Side-chain swaps in a minibinder designed against a Zhouia acetyltransferase

The target is an acetyltransferase (GNAT) family protein from Zhouia, or possibly one domain of it.

Target sequence: MKYLTDILKLSTLRTQDHRQLFQLMKQIYPPVYKHLWPDEGERYLNLLYNPENFKKELANPNSKYYLIWYGSEAIGILRVLLNEALHECNDIKSVKLQRIYLSPSVQGKGIGKQLIQWVEKEFCSQQETILWLEAMDTQQAALNFYQKMEFEIVNHFKFNSEFMKDEYRGMYTMVKKIKK

Starting binder sequence: MSILDELLELVDANFDEKKQRELRAVANLAAISGSHEEIFKEFIELLKSGGAGDKKRVRRIARKMLRAYLSS

All structures and binding effects described here are predicted by computation, and none has been measured.

Trial 1 makes the swap I32→K in the binder's second helix, which is predicted to be beneficial. The isoleucine only grazes target strand residues E152 and V154, whereas the lysine lies against E152 and forms a salt bridge with it. A positive charge plausibly suits this acidic spot better than a hydrocarbon does, although contacts also shift elsewhere, including the loss of some hydrogen bonds to target K177. This variant becomes the working design, the best so far and the basis for the next comparison.

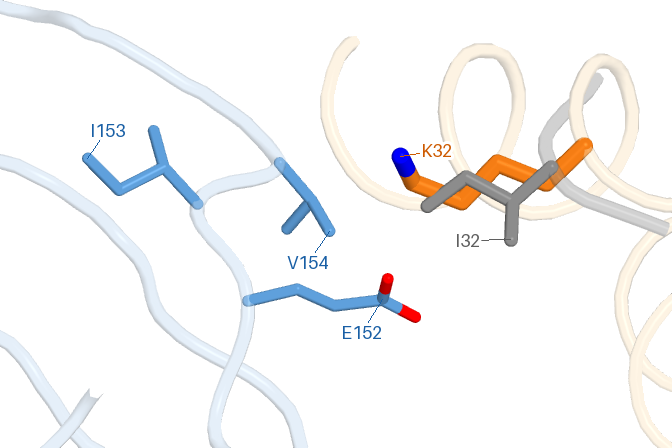
I32→K with target E152, I153 and V154, showing the old side chain in gray, the new one in orange and target residues in blue. Throughout, dashed lines are the polar contacts of just the one model drawn; the text counts only contacts that most of the models share.

Trial 2 combines R63→H and Y69→F in the fourth helix, and the pair is expected to hurt. Histidine replaces the arginine's salt bridge to target D91 with a hydrogen bond and also touches C89. Phenylalanine keeps the tyrosine's contacts with target V175 and K177 but lacks the hydroxyl that bonds to E152. Either change could be responsible, and neither is kept.

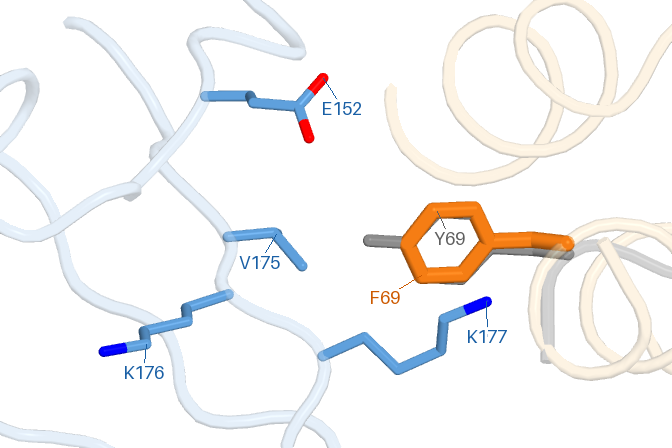
Y69→F with target E152, V175, K176 and K177.

In trial 3, K19→E in the second helix is expected to help. In the working design the lysine makes little contact with target loop residues H87 and E88, while the glutamate hydrogen-bonds to H87. Binder S72 also regains a hydrogen bond to target K177. The benefit could come from these bonds or from removing a long, positive side chain that does little here. E19 is carried forward.

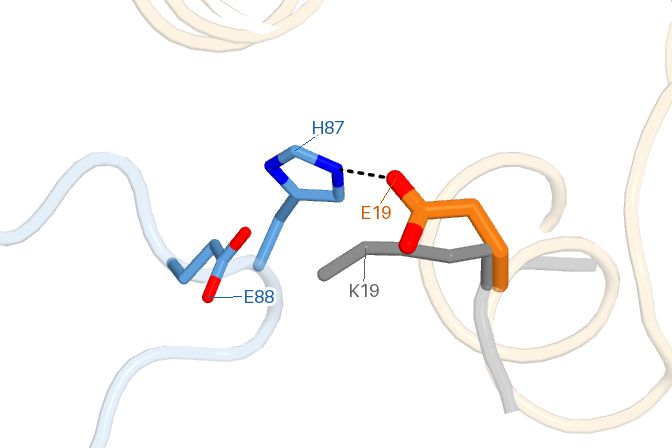
K19→E with target H87 and E88.

Trial 4 pairs E22→N in the second helix with Y69→Q in the fourth, with a strongly deleterious predicted effect. Beforehand, the glutamate rests against target L86 and H87, and the tyrosine against V175 and K177. The variant cannot be placed reliably on the target, so its contacts are unknown. Both replacements are smaller and may leave gaps, but this trial cannot apportion the blame. Both are discarded.

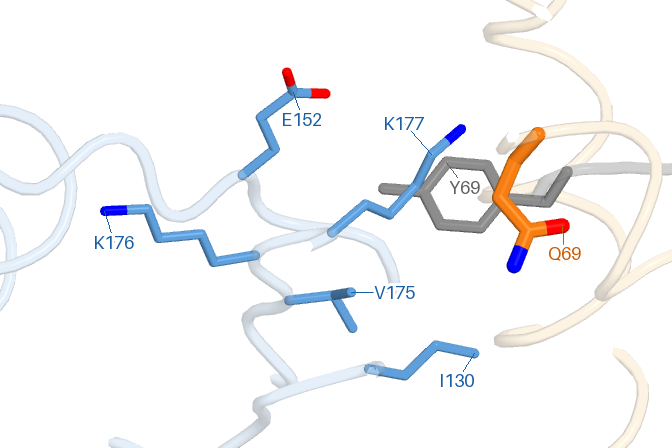
Y69→Q with target I130, E152, V175, K176 and K177.

R21→Y, the second-helix swap in trial 5, is expected to hurt badly. The tyrosine retains the arginine's backbone hydrogen bond to target N155 and its contact with F157, and adds hydrogen bonds to E134 and T173. At the binder's C-terminus, S72 loses a backbone hydrogen bond to target K177. These contacts do not readily explain so large a penalty, and they show that added bonds need not improve a design. R21 stays.

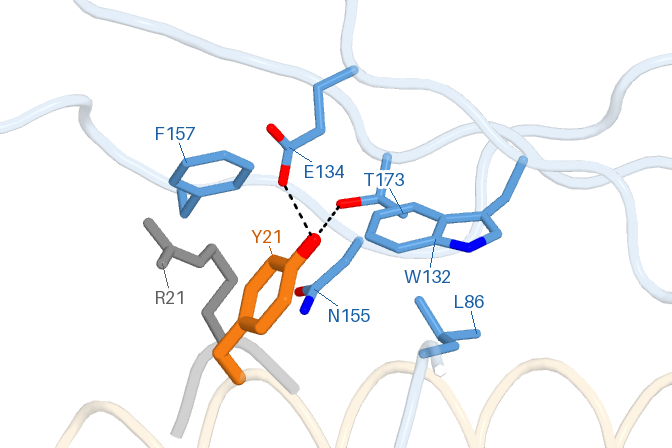
R21→Y with target L86, W132, E134, N155, F157 and T173.

Trial 6 introduces L66→F in the fourth helix and is predicted to be deleterious. The leucine sits against target I92, while the phenylalanine reaches L86, C89 and I130 as well. These neighbors are chemically suited to a hydrophobic side chain, so the difficulty may be shape, with a rigid ring crowding a space that leucine fits. The working design keeps L66.

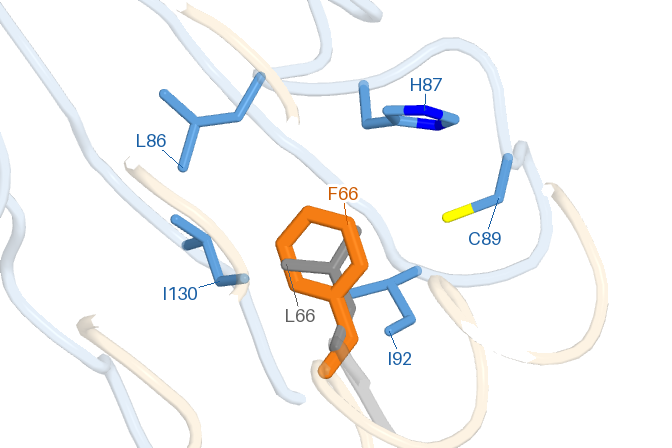
L66→F with target L86, H87, C89, I92 and I130.

Trial 7 makes Y69→Q alone, and the swap is predicted to be highly deleterious. The tyrosine's packing against target V175 and K177 gives way to a model with no dependable binding arrangement. This swap is therefore sufficient for a loss like that in trial 4, leaving the effect of E22→N unknown. A flexible polar amide is probably a poor substitute for a broad aromatic face on these strands. The tyrosine is retained.

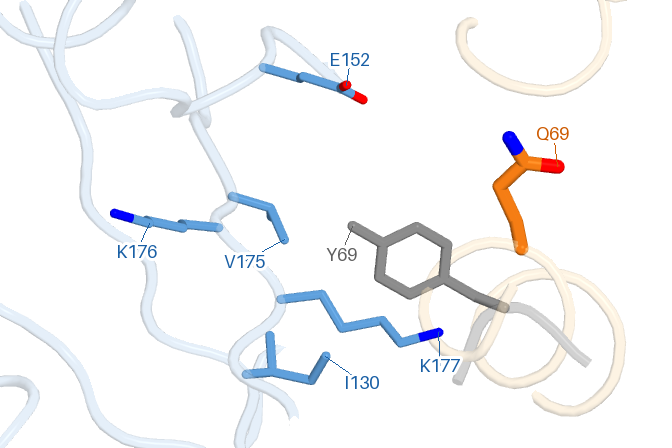
Y69→Q with target I130, E152, V175, K176 and K177.

For trial 8 the swap is A25→T in the second helix, and the predicted effect is beneficial. Alanine scarcely reaches target L86, V154, N155 and T173. Threonine contacts L86 and hydrogen-bonds to N155, suggesting that its methyl and hydroxyl groups suit this partly nonpolar, partly polar site. The gain comes even though binder K32 loses its contact and salt bridge with target E152. T25 joins the working design.

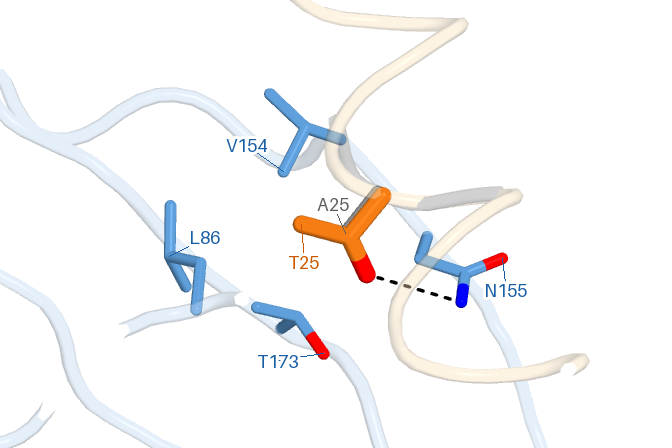
A25→T with target L86, V154, N155 and T173.

Trial 9 tests N28→S one turn further along, a change expected to hurt. Both side chains hydrogen-bond to the backbone of target V154, and the serine also nestles against that residue. Contacts shift around the fourth helix, where binder L70 loses touch with target E128. The shorter serine may need a different seating of the binder to make its bond, but the contacts give no clear cause. N28 remains.

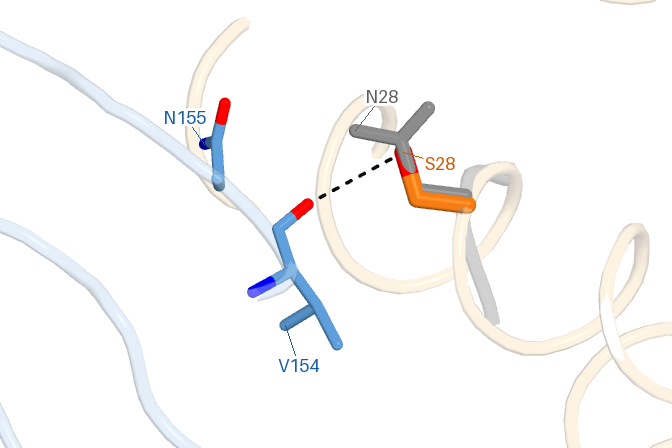
N28→S with target V154 and N155.

In trial 10, a large deleterious effect is predicted for L29→F in the second helix. The leucine lies on a hydrophobic patch formed by target V154 and V175, and with phenylalanine the binder has no trustworthy placement. As both residues are nonpolar, the likely problem is a ring too bulky for the space between helix and strands. The swap is dropped.

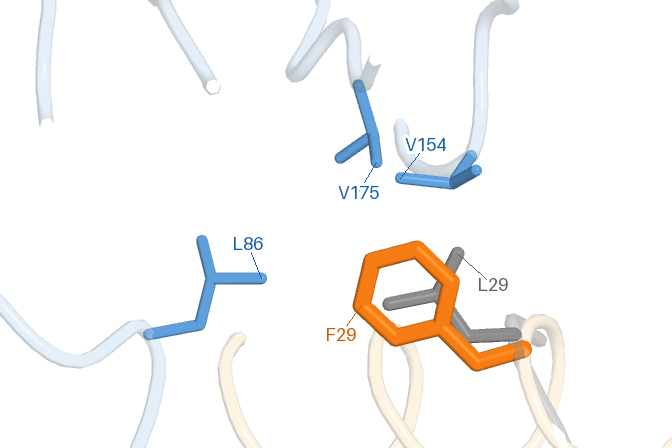
L29→F with target L86, V154 and V175.

Trial 11 makes V58→L in the fourth helix, which is predicted to be neutral. Valine and leucine alike only brush target H87, although binder S72 gains a backbone hydrogen bond to target K179. The position seems too peripheral for an extra carbon to matter, and the working design is unchanged.

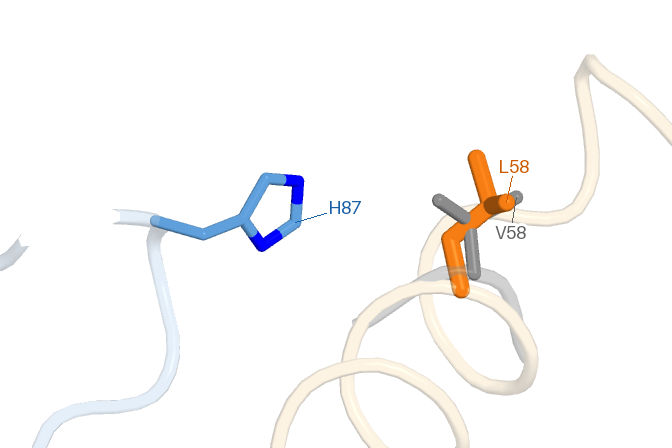
V58→L with target H87.

Trial 12 brings together L23→Y in the second helix and R63→K in the fourth, which jointly are expected to hurt considerably. Tyrosine contacts target H87 as leucine does, and lysine preserves the arginine's contact with C89 and salt bridge to D91. Nearby, however, binder E19 loses its hydrogen bond to target H87, and binder R59 loses its contact and salt bridge with target E88. Binder K32 regains its bridge to target E152. A disturbed fit along the target loop may explain the loss, but neither swap can be singled out, and neither is adopted.

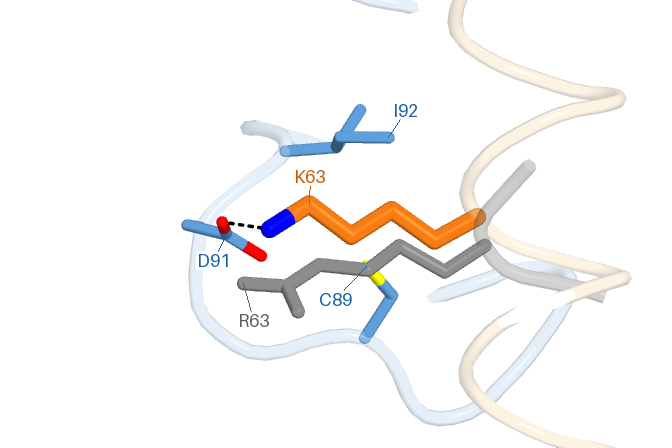
R63→K with target C89, D91 and I92.

A neutral outcome is predicted for trial 13, R67→M in the fourth helix. Methionine gives up the arginine's salt bridge to target D91 but still lies against I92. The nonpolar length of the side chain may matter more than its charge, perhaps because binder R63 also pairs with D91. With no clear gain, R67 stays.

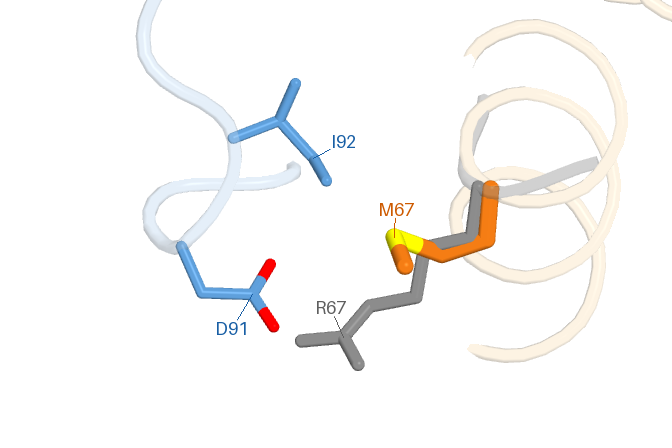
R67→M with target D91 and I92.

Trial 14 changes the second helix by E19→S and is predicted to be neutral. The glutamate's hydrogen bond to target H87 disappears, and serine makes no consistent contact with the target. That bond thus seems dispensable, which suggests that trial 3 owes more to removing lysine than to adding glutamate. The working design keeps E19.

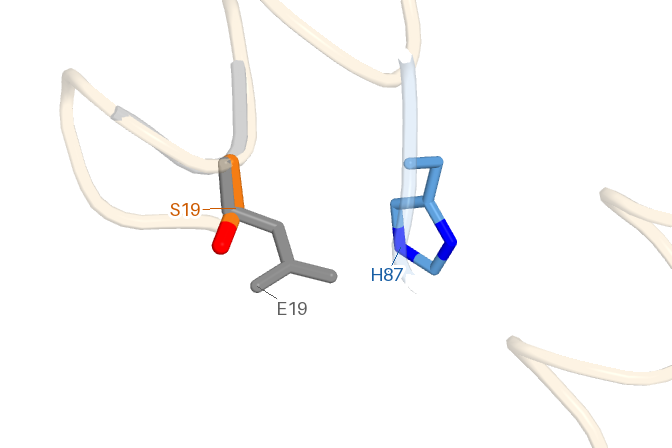
E19→S with target H87.

In trial 15, L70→Q near the end of the fourth helix is expected to hurt severely. The leucine fits among target I92, E128, I130 and K177, whereas the glutamine variant yields no reliable model of the complex. Placing an amide against the two isoleucines probably sacrifices hydrophobic contact and buries polar atoms without suitable partners. L70 is retained.

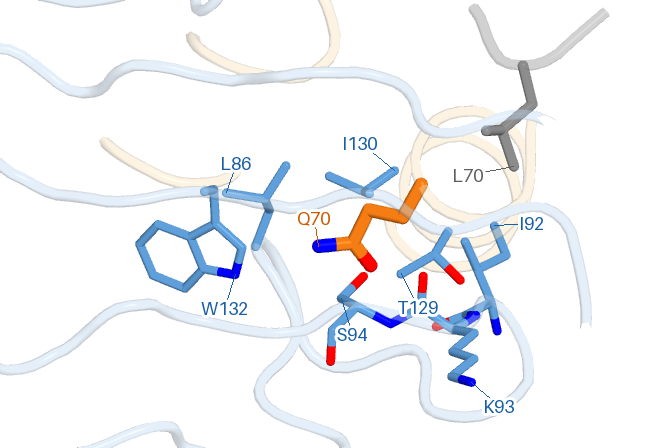
L70→Q, laid onto the working design's pose, with target L86, I92, K93, S94, T129, I130 and W132.

Trial 16 makes V26→I in the second helix, and the prediction is deleterious. Valine lies at the edge of contact with target L86 and H87. Isoleucine reaches L86, but binder E22 and T25 both lose contact with it, and the hydrogen bond to target H87 passes from binder E19 to E22. The added bulk appears to displace its neighbors, at a cost that a restored salt bridge from binder K32 to target E152 does not offset. V26 is kept.

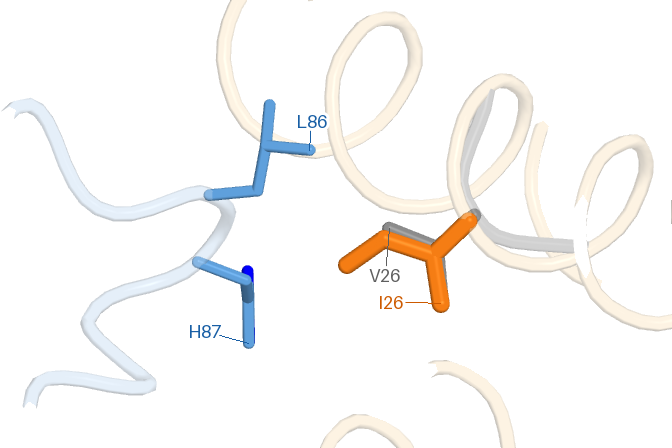
V26→I with target L86 and H87.

The swap in trial 17, R59→D in the fourth helix, is expected to hurt. Arginine lies along target E88 and forms a salt bridge with it, while aspartate hardly reaches the loop and puts a like charge nearby. Binder K55 takes up a salt bridge to E88, apparently without making up the difference. R59 remains in place.

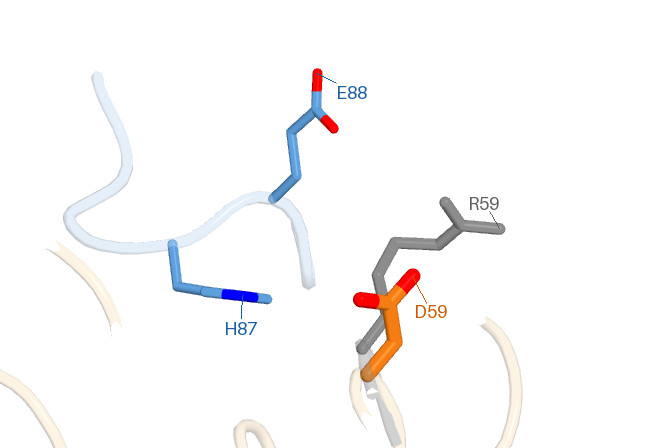
R59→D with target H87 and E88.

Trial 18 combines L29→I in the second helix with Y69→W in the fourth, and together they are predicted to be beneficial. Isoleucine preserves the leucine's contacts with target V154 and V175. Tryptophan keeps the tyrosine's contacts with target I130, V175 and K177, including the backbone hydrogen bond to K177, and extends to K176. Binder K32 recovers its salt bridge to target E152, and binder L66 takes over contact with target I130 from L70, while binder T25 loses touch with target L86. Broader coverage of the strands is a plausible explanation, but neither swap is tested alone. Both are carried forward.

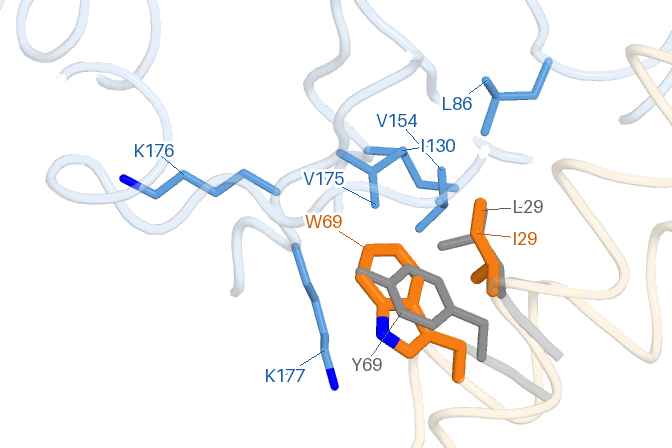
Y69→W and L29→I with target L86, I130, V154, V175, K176 and K177.

The design from trial 18 is the best overall, carrying K19→E, A25→T, L29→I, I32→K and Y69→W. It is predicted to be a large improvement on the starting binder, and its interface is modelled with confidence.

Final binder sequence: MSILDELLELVDANFDEKEQRELRTVANIAAKSGSHEEIFKEFIELLKSGGAGDKKRVRRIARKMLRAWLSS

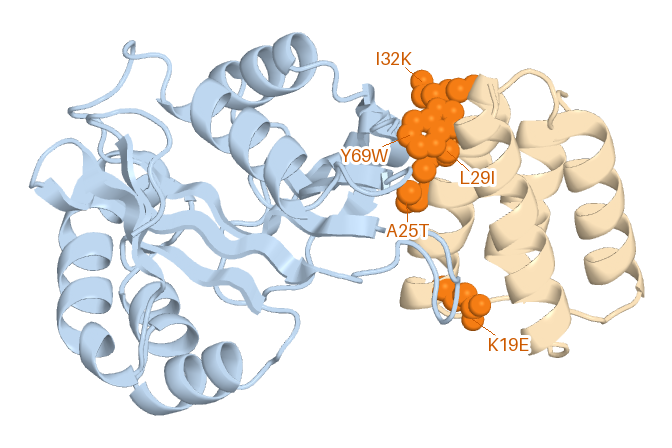
The whole final complex, with the target in pale blue, the binder in pale orange and side chains that differ from the start as orange spheres.

The predictions favor a binder whose second and fourth helices lay closely fitted hydrophobic side chains on the target's strands and the adjoining L86–I92 loop. Binder position 29 suits leucine or isoleucine against target V154 and V175, and positions 66 and 70 suit leucine near target I92 and I130. Position 69 calls for a large aromatic residue over target V175 and K177, either tyrosine or, as tested alongside I29, tryptophan.

Around this core, the predictions favor binder T25 for target N155, N28 for the backbone of target V154, R21 beside target F157, and positive charges at 32 and 59 near target E152 and E88. Binder L23 and R63 are reasonable to retain, though each is changed only in combination. Positions 19, 58 and 67 are more forgiving, with glutamate or serine preferred to lysine at 19.

The changes to avoid, by these predictions, are glutamine at binder positions 69 or 70, phenylalanine at 29 or 66, tyrosine at 21, extra bulk at 26, serine at 28 and aspartate at 59. Additional contacts alone are a poor guide, and the modelled preference is for side chains that match both the chemistry and the space available.